Tuning an antibody against a DUF4828 protein

The target is a DUF4828 domain-containing protein from Liquorilactobacillus, possibly just one domain of it: MNISNRYIGKWNFKDDINGRVHILQITKTLNILIDNRELPGKIVHLDEKELLFLDTYGYHLRVDVSEDRPISLFDEADNQVYPVTRCENLGKTEVTKGK

The starting antibody Fv, with each chain numbered sequentially, is: VH: EVQLQESGPSLVKPSQTLSLTCSVTGDSITSYAWSWIRKFPGNKLEYMGYIFHDGRTNYHPSLKSRISITRDTSKNQYYLQLNSVTTEDTATYYCARSGLEYWGQGTSVTVSS VL: DIVLTQSPATLSVTPGDSVSLSCRASQSVKRLLHWYQQKSHESPRLLIKYISELESGIPSRFSGSGSGTDFTLSINSVETEDFGMYFCQQRASPFSTFGGGTKLEIK

Modelled complex:
């Protein structure tokens, strides 16, 4: 049904070198951007637990889901798995809701 | 249409460096990632490492201290160096595009006195 | 490293038999599990990618299934050209590994 909805959005992750924050964005048309640069490639698998992307250089990205929420990004080109969290718009909403 | 061909010596002495060349046609080596794989006697395959489109490399942890993968983009070739070889490095060596959909024919290398 | 254990080591069959080859991973590889065939005196050949996606030009008698840690390559009605070695490969860990292989041979 709307399996892709759990992936659409913006997600923070940090690199290993200096803790710099990066933004993973997955659009409604399922384009993948890192730091506002679109990654050329294609989705090779999508279900309720993972989105698997193959870029044009032959590297995989995999977004893993737990409880309908992205939790990590496997980046084959970096040989790394990064925890992801949704970008901060929800944080402002959560603070307001607490009142 | 992508074609890969390994070349290099078939016999190397223990403690020496094994050097192999992969010549690629039908694709630019800067357009994909490229791998070295070897098959031991007894049919065991080992993914040795790969070189990325931008020249970064990843190596099998057991080989990391003695393997080097490099390239020459002007010749459209990439290379394997394996230092300090022993008889246990006797194998058929393959180059392949990293999706492993295109393989070279393989080159048999014996490490022996 | 993720260890891939293939069984059986050798499978002897008559052409026309249907067979299943097992690959078990020491931890989940998700969808990043591929199958290769290597006939005598040939380079390995990609058969199946992402567990079940048949590579272009591979006969439909080959199929793949499984998930997570347990995977199967099936050959429906083995033909004489199918004898050889079969390997599974994972690309889900920091470094890729192959299984030990299954030899499919004529009985």
């Amino acid at each position: 049904m709307n399996i892709s909805n759990r992936y659409i959005g913006k997600w923070n992750f940090k690199d290993d070198i200096n803790g710099r924050v990066h933004i993973l964005q997955i659009t409604k048309t399922l384009n993948i951007l890192i730091d506002n640069r679109e990654l050329p490639g294609k989705i090779v698998h999508l279900d309720e637990k993972e989105l698997l992307f193959l870029d044009t250089y032959g590297y995989h990205l995999r977004v893993d889901v737990s409880e309908d929420r992205p939790i990590s990004l496997f980046d084959e080109a970096d040989n790394q798995v990064y925890p992801v969290t949704r970008c901060e718009n929800l944080g402002k909403t959560e603070v307001t809701k607490g009142k | 249409e992508v074609q890969l061909q390994e070349s290099g010596p078939s016999l190397v002495k223990p403690s020496q460096t094994l050097s192999l060349t992969c010549s690629v046609t039908g694709d630019s080596i800067t357009s994909y990632a490229w791998s070295w794989i070897r098959k031991f006697p007894g049919n065991k395959l080992e993914y040795m490492g790969y070189i990325f489109h931008d020249g970064r490399t990843n190596y099998h942890p057991s080989l990391k201290s003695r393997i080097s993968i490099t390239r020459d983009t002007s010749k459209n070739q990439y290379y394997l160096q394996l230092n300090s070889v022993t008889t246990e490095d006797t194998a058929t060596y393959y180059c392949a595009r990293s999706g492993l959909e295109y393989w070279g024919q393989g080159t048999s290398v014996t490490v022996s006195s | 490293d993720i260890v891939l254990t293939q069984s059986p080591a050798t499978l002897s069959v008559t052409p026309g038999d249907s067979v299943s080859l097992s690959c078990r991973a020491s931890q989940s590889v998700k969808r990043l599990l591929h199958w290769y065939q290597q006939k005598s005196h040939e380079s390995p050949r990609l058969l199946i990618k992402y567990i079940s996606e048949l590579e272009s030009g591979i006969p439909s008698r080959f199929s793949g299934s499984g998930s997570g840690t347990d995977f199967t390559l099936s050959i429906n009605s083995v033909e004489t050209e199918d004898f050889g070695m079969y390997f599974c490969q994972q690309r889900a860990s920091p470094f890729s590994t192959f299984g030990g292989g299954t030899k499919l041979e004529i009985k």

All structures and binding changes here are predictions, reflecting how a computer model rates each variant's interface, and nothing is measured.

We begin with heavy-chain Y32D and light-chain Y50D. The heavy-chain tyrosine rests against target T56, Y57 and G58, while the light-chain one covers target V44, L52 and H60 and hydrogen-bonds to that histidine. Computed binding goes down sharply. The model cannot place this variant reliably, but a charge on the greasy V44 and L52 patch is a plausible cost.

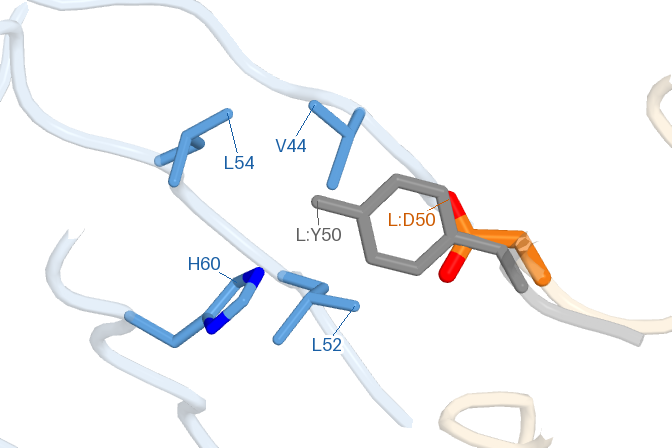
Light-chain Y50D, laid onto the earlier pose, by target V44, L52, L54 and H60, with the old side chain gray, the new orange and the target blue. Here and below, any dashes link polar atoms that lie close in one sampled model; the text goes by what most predictions agree on, which may be fewer bonds.

Back on the starting design, we try heavy-chain H53N and light-chain L32M. The histidine touches target Y57 and hydrogen-bonds to Y59; the leucine lies on target L52, H60 and F74. Computed binding holds about level. Asparagine keeps the hydrogen bonds and methionine keeps L52 and H60, so both seem fair substitutes, though neither is retained.

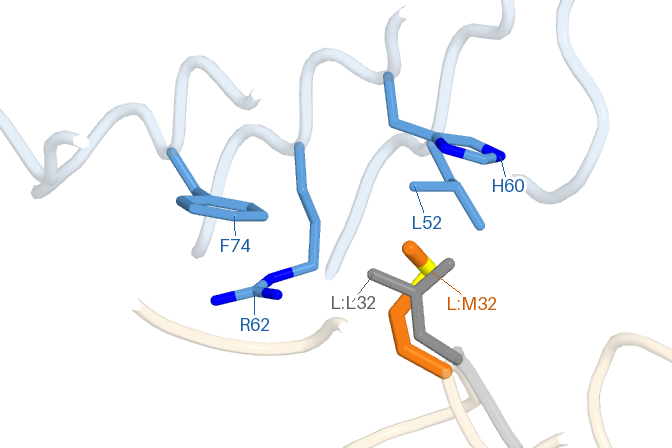
Light-chain L32M with target L52, H60, R62 and F74.

Next come heavy-chain S31L and Y32T. The serine grazes target T56 and Y57, and the tyrosine spans T56 to G58. Computed binding goes down. Leucine gains nothing, threonine holds only Y57, and the backbone hydrogen bond from heavy-chain A33 to target Y57 disappears, which may explain the loss.

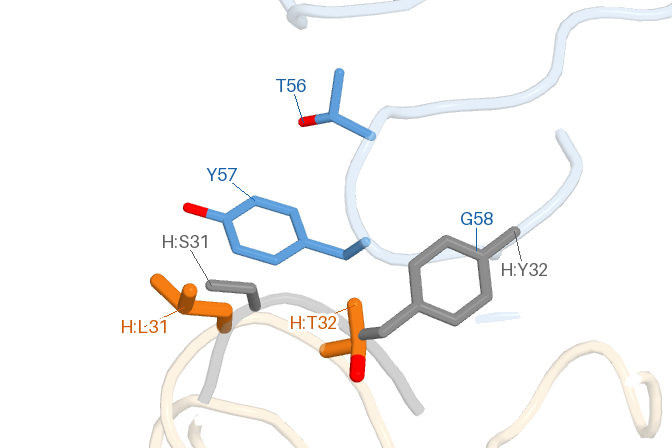
Heavy-chain Y32T and S31L beside target T56, Y57 and G58.

Heavy-chain H53F and light-chain Y50F replace the rings that hydrogen-bond to target Y59 and H60, respectively. Computed binding drops steeply, and the pose becomes uncertain. Phenylalanine has no polar group, so the light-chain hydroxyl may matter, or heavy-chain position 53 may resist a larger ring.

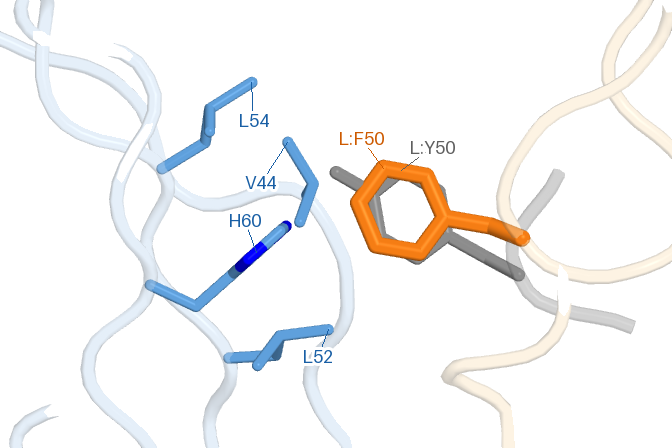
Light-chain Y50F with target V44, L52, L54 and H60.

Now take heavy-chain A33L with light-chain Y50W. The alanine sits against target Y59 and bonds backbone to backbone with Y57; the tyrosine covers target V44, L52 and H60. The result is far lower computed binding. There is no trustworthy structure to inspect, but both side chains grow, so crowding is a reasonable guess.

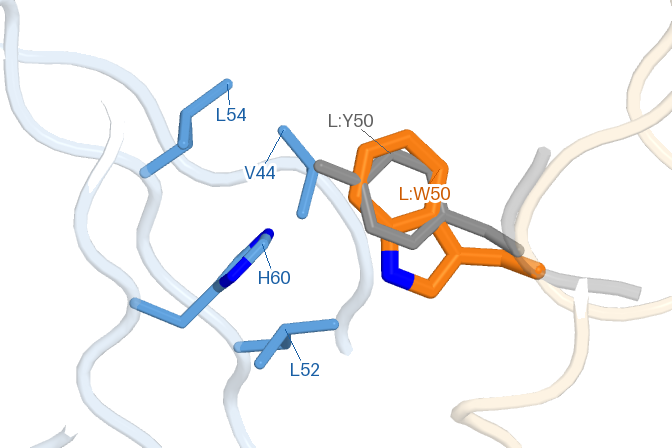
Light-chain Y50W, laid onto the earlier pose, near target V44, L52, L54 and H60.

The next variant pairs heavy-chain F52H, whose phenylalanine contacts target Y59 and A77, with heavy-chain S98A, whose serine just brushes target G58. Computed binding goes up, making this the current lead. Histidine keeps the ring contacts and adds hydrogen bonds to Y59 and the A77 backbone, while heavy-chain R56 finds a salt bridge with target D78. The alanine makes no lasting contact, so the polar ring is the likelier contributor, though the two are not tested apart.

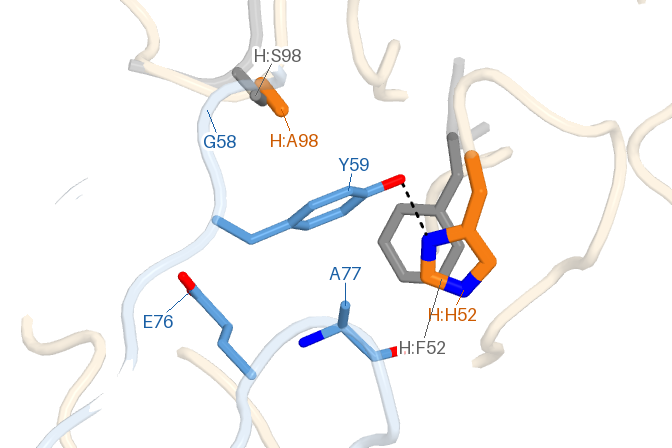
Heavy-chain F52H and S98A with target G58, Y59, E76 and A77.

On that lead we try heavy-chain Y32A and light-chain K30S. The tyrosine leans on target Y57 and G58. The lysine touches target E50 and forms a salt bridge with D64, but lies near the positive R62. Computed binding hardly moves, and the lead stays. Alanine only skims Y57, serine hydrogen-bonds to E50, and heavy-chain A98 reaches target Y59. Apparently both larger side chains can be spared, or gains offset losses.

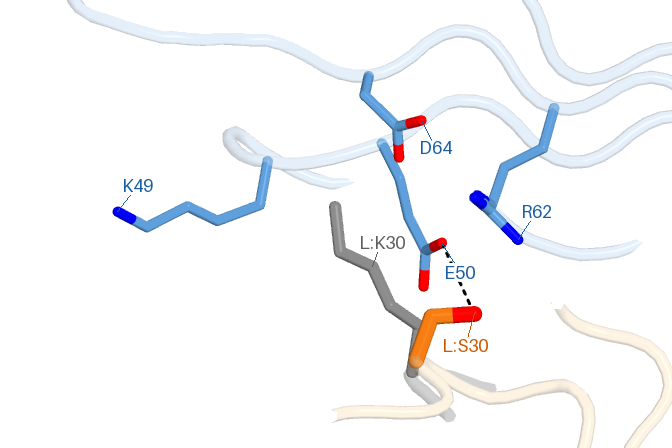
Light-chain K30S among target K49, E50, R62 and D64.

Consider light-chain R31E and A92V. The arginine lies on target H45 and L52 and hydrogen-bonds to H45, while the alanine's backbone bonds to target R62. Down goes computed binding, by a wide margin. Both hydrogen bonds vanish, and the glutamate sits near target E50, where like charges probably repel.

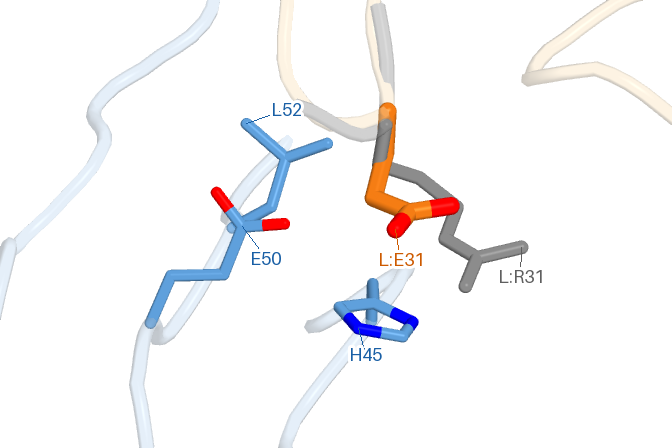
Light-chain R31E with target H45, E50 and L52.

Heavy-chain T30I changes a residue at the fringe of target Y57, and its partner, light-chain L32D, changes one seated on target L52 and H60. Computed binding falls heavily. No dependable pose emerges, but burying a carboxylate where leucine and methionine both fit is the natural suspect.

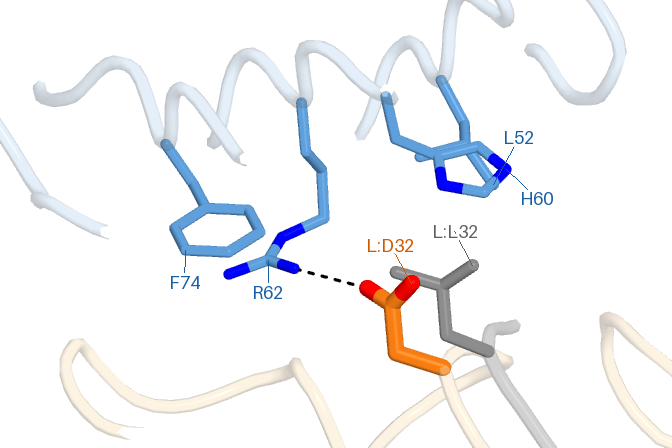
Light-chain L32D with target L52, H60, R62 and F74.

We turn to heavy-chain S31G and Y50K. The serine lightly touches target T56 and Y57, and this tyrosine hydrogen-bonds to the backbone of target E76. Computed binding is essentially unchanged, so the lead stands. Lysine preserves that bond and also reaches target Y59 and N79, suggesting that another long hydrogen-bond donor can serve here.

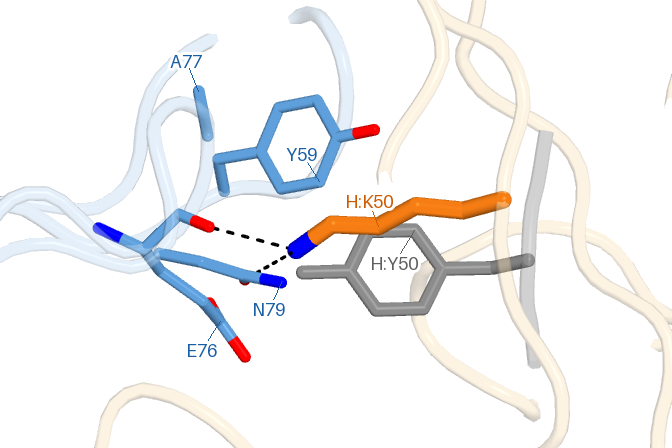
Heavy-chain Y50K with target Y59, E76, A77 and N79.

Then come heavy-chain H53Y and light-chain R31K. The histidine engages target Y57 and Y59, and the arginine target H45 and L52. This lowers computed binding. Tyrosine keeps only Y57, and lysine touches H45 without a hydrogen bond. Neither similar-looking replacement reproduces the polar contacts, which probably contributes.

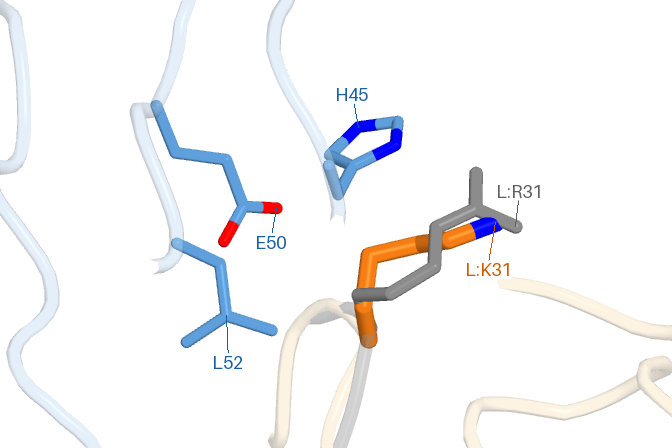
Light-chain R31K beside target H45, E50 and L52.

Heavy-chain H52I and light-chain Y50T each remove a ring, one bonded to target Y59 and A77, the other covering target V44, L52 and H60. Computed binding declines. Isoleucine retains only nonpolar contact with Y59, and threonine scarcely reaches L52. Both sites seem to prefer a ring with a polar edge.

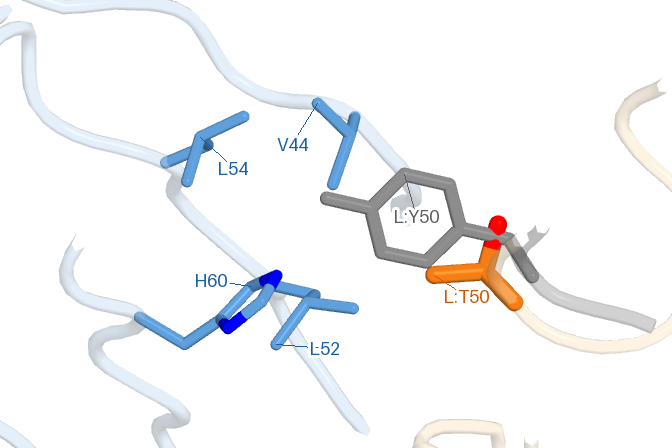
Light-chain Y50T with target V44, L52, L54 and H60.

Next are heavy-chain A33Y, at the alanine beside target Y57 and Y59, and light-chain R91L, at an arginine that bonds to the target's G58 backbone and forms a salt bridge with E76. Computed binding goes down. The tyrosine adds contacts, including a hydrogen bond to E76, but leucine loses both of the arginine's interactions. The extra bulk apparently cannot make up for the missing charge pair.

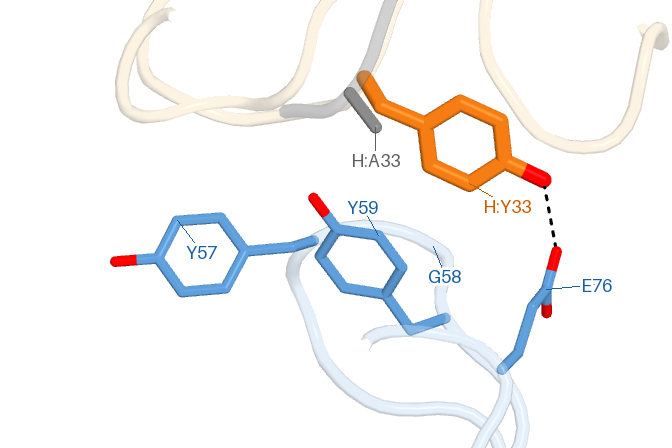
Heavy-chain A33Y with target Y57, G58, Y59 and E76.

Now heavy-chain Y32E, where the ring meets target Y57 and G58, joins light-chain R31K, where the arginine meets target H45 and L52. We see a large fall in computed binding. Lysine again loses the H45 hydrogen bond, and glutamate makes only glancing contact. Since the variant with aspartate here also fares badly, heavy-chain position 32 may disfavor negative charge.

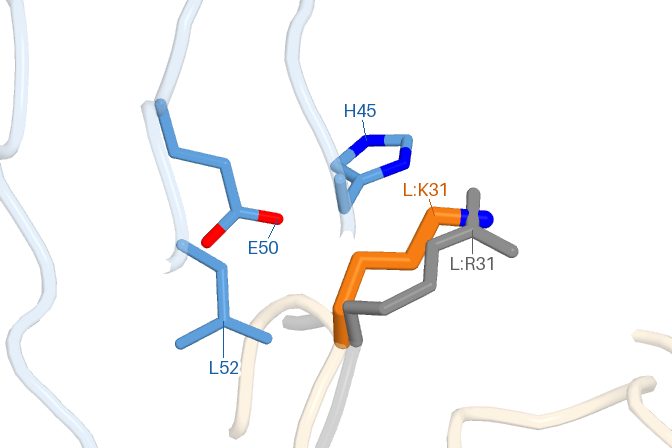
Light-chain R31K near target H45, E50 and L52.

Heavy-chain R56A alters the salt-bridge partner of target D78, and light-chain Y50R alters the ring over target V44, L52 and H60. Computed binding plunges. Alanine loses touch with the target, while arginine still bonds to H60 but leaves V44 and L52. That hydrogen bond probably cannot stand in for the hydrophobic cover, though the lost salt bridge may share the blame.

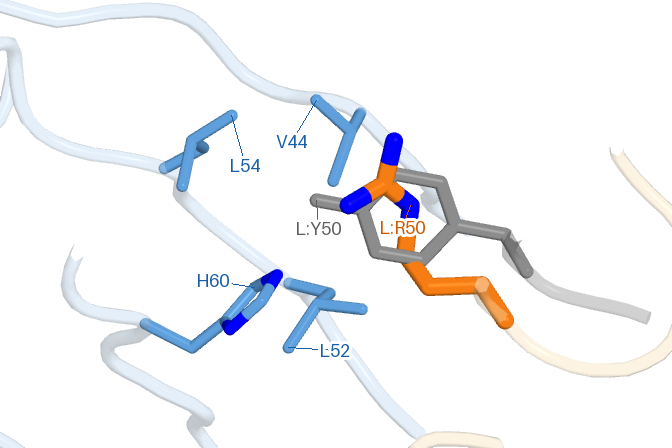
Light-chain Y50R with target V44, L52, L54 and H60.

Heavy-chain Y32T and A33M change neighbors that together lie along target Y57, G58 and Y59. Computed binding ends up lower. Threonine bonds to the Y57 backbone and methionine keeps the alanine's contacts, but light-chain R91 loses its bond to target G58. The contacts give no clear explanation, although bulk at heavy-chain position 33 again accompanies a loss.

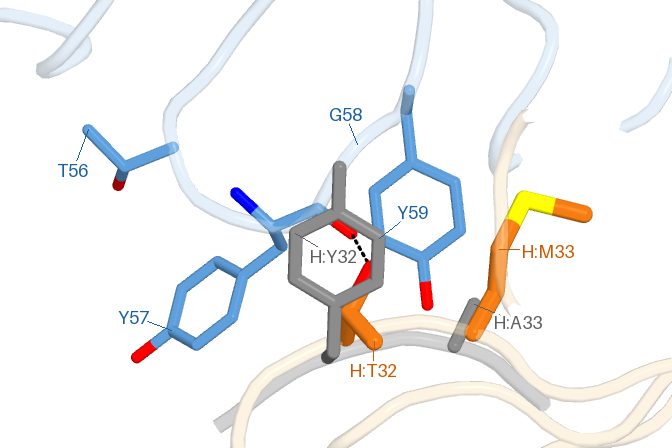
Heavy-chain A33M and Y32T with target T56, Y57, G58 and Y59.

Heavy-chain Y32A and A33G revisit the same tyrosine and alanine along target Y57 to Y59. Computed binding goes up strongly, and this becomes the current lead. Alanine barely reaches Y57, glycine keeps the backbone bond, and heavy-chain A98 now settles against target G58 and Y59. Trimming probably lets the surfaces close. The earlier variant with Y32A was neutral, which points toward the glycine or the combination.

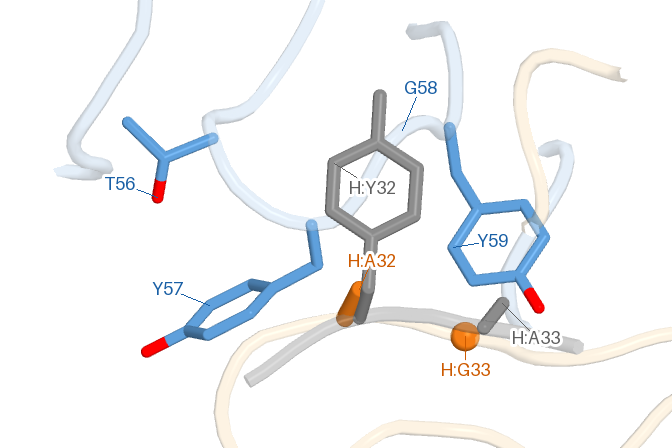
Heavy-chain A33G and Y32A with target T56, Y57, G58 and Y59.

From there we try heavy-chain H53G and light-chain R31H. In this lead, the histidine touches only target Y57, and the arginine rests on target H45 and E50. Computed binding rises, and both mutations are kept. The new light-chain histidine hydrogen-bonds to H45 and E50, while the glycine frees space and heavy-chain H52 gains contact with Y57. Either change could be responsible.

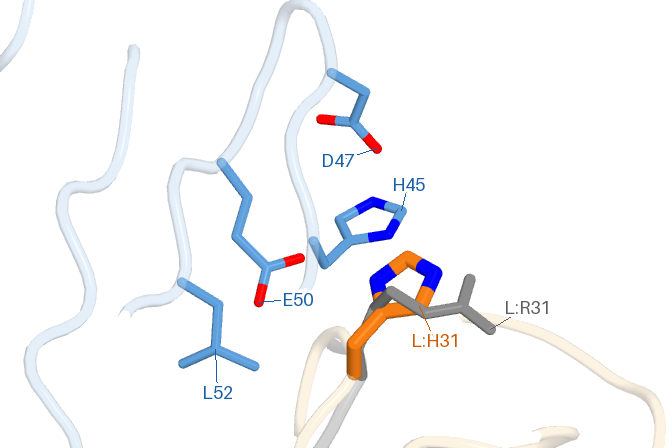
Light-chain R31H with target H45, D47, E50 and L52.

That variant is the best overall, with a confidently modelled interface and computed binding far above the start. It carries heavy-chain Y32A, A33G, F52H, H53G and S98A, plus light-chain R31H.

Its sequence is: VH: EVQLQESGPSLVKPSQTLSLTCSVTGDSITSAGWSWIRKFPGNKLEYMGYIHGDGRTNYHPSLKSRISITRDTSKNQYYLQLNSVTTEDTATYYCARAGLEYWGQGTSVTVSS VL: DIVLTQSPATLSVTPGDSVSLSCRASQSVKHLLHWYQQKSHESPRLLIKYISELESGIPSRFSGSGSGTDFTLSINSVETEDFGMYFCQQRASPFSTFGGGTKLEIK

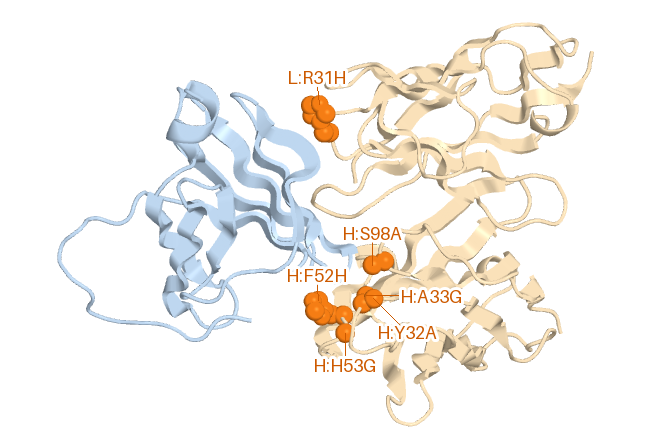
The whole final complex, with the target pale blue, the antibody pale orange and the side chains that differ from the start as orange spheres.

So what does this target want? Along its Y57 to Y59 stretch, the predictions favor a close approach: small residues at heavy-chain 32, 33, 53 and 98, a backbone hydrogen bond from G33, and a histidine ring at heavy-chain 52. Over target V44, L52, H60 and F74, they favor light-chain Y50 and a hydrophobic side chain at light-chain 32. Around the edges, they favor light-chain H31 bonding to target H45 and E50, and salt bridges from light-chain R91 to target E76 and heavy-chain R56 to target D78.

Because the mutations come in pairs, single-position lessons remain inferences. Still, the predictions argue against bulk at heavy-chain 33, larger rings at heavy-chain 53, acids at heavy-chain 32 or light-chain 31 and 32, and every replacement tried for light-chain Y50.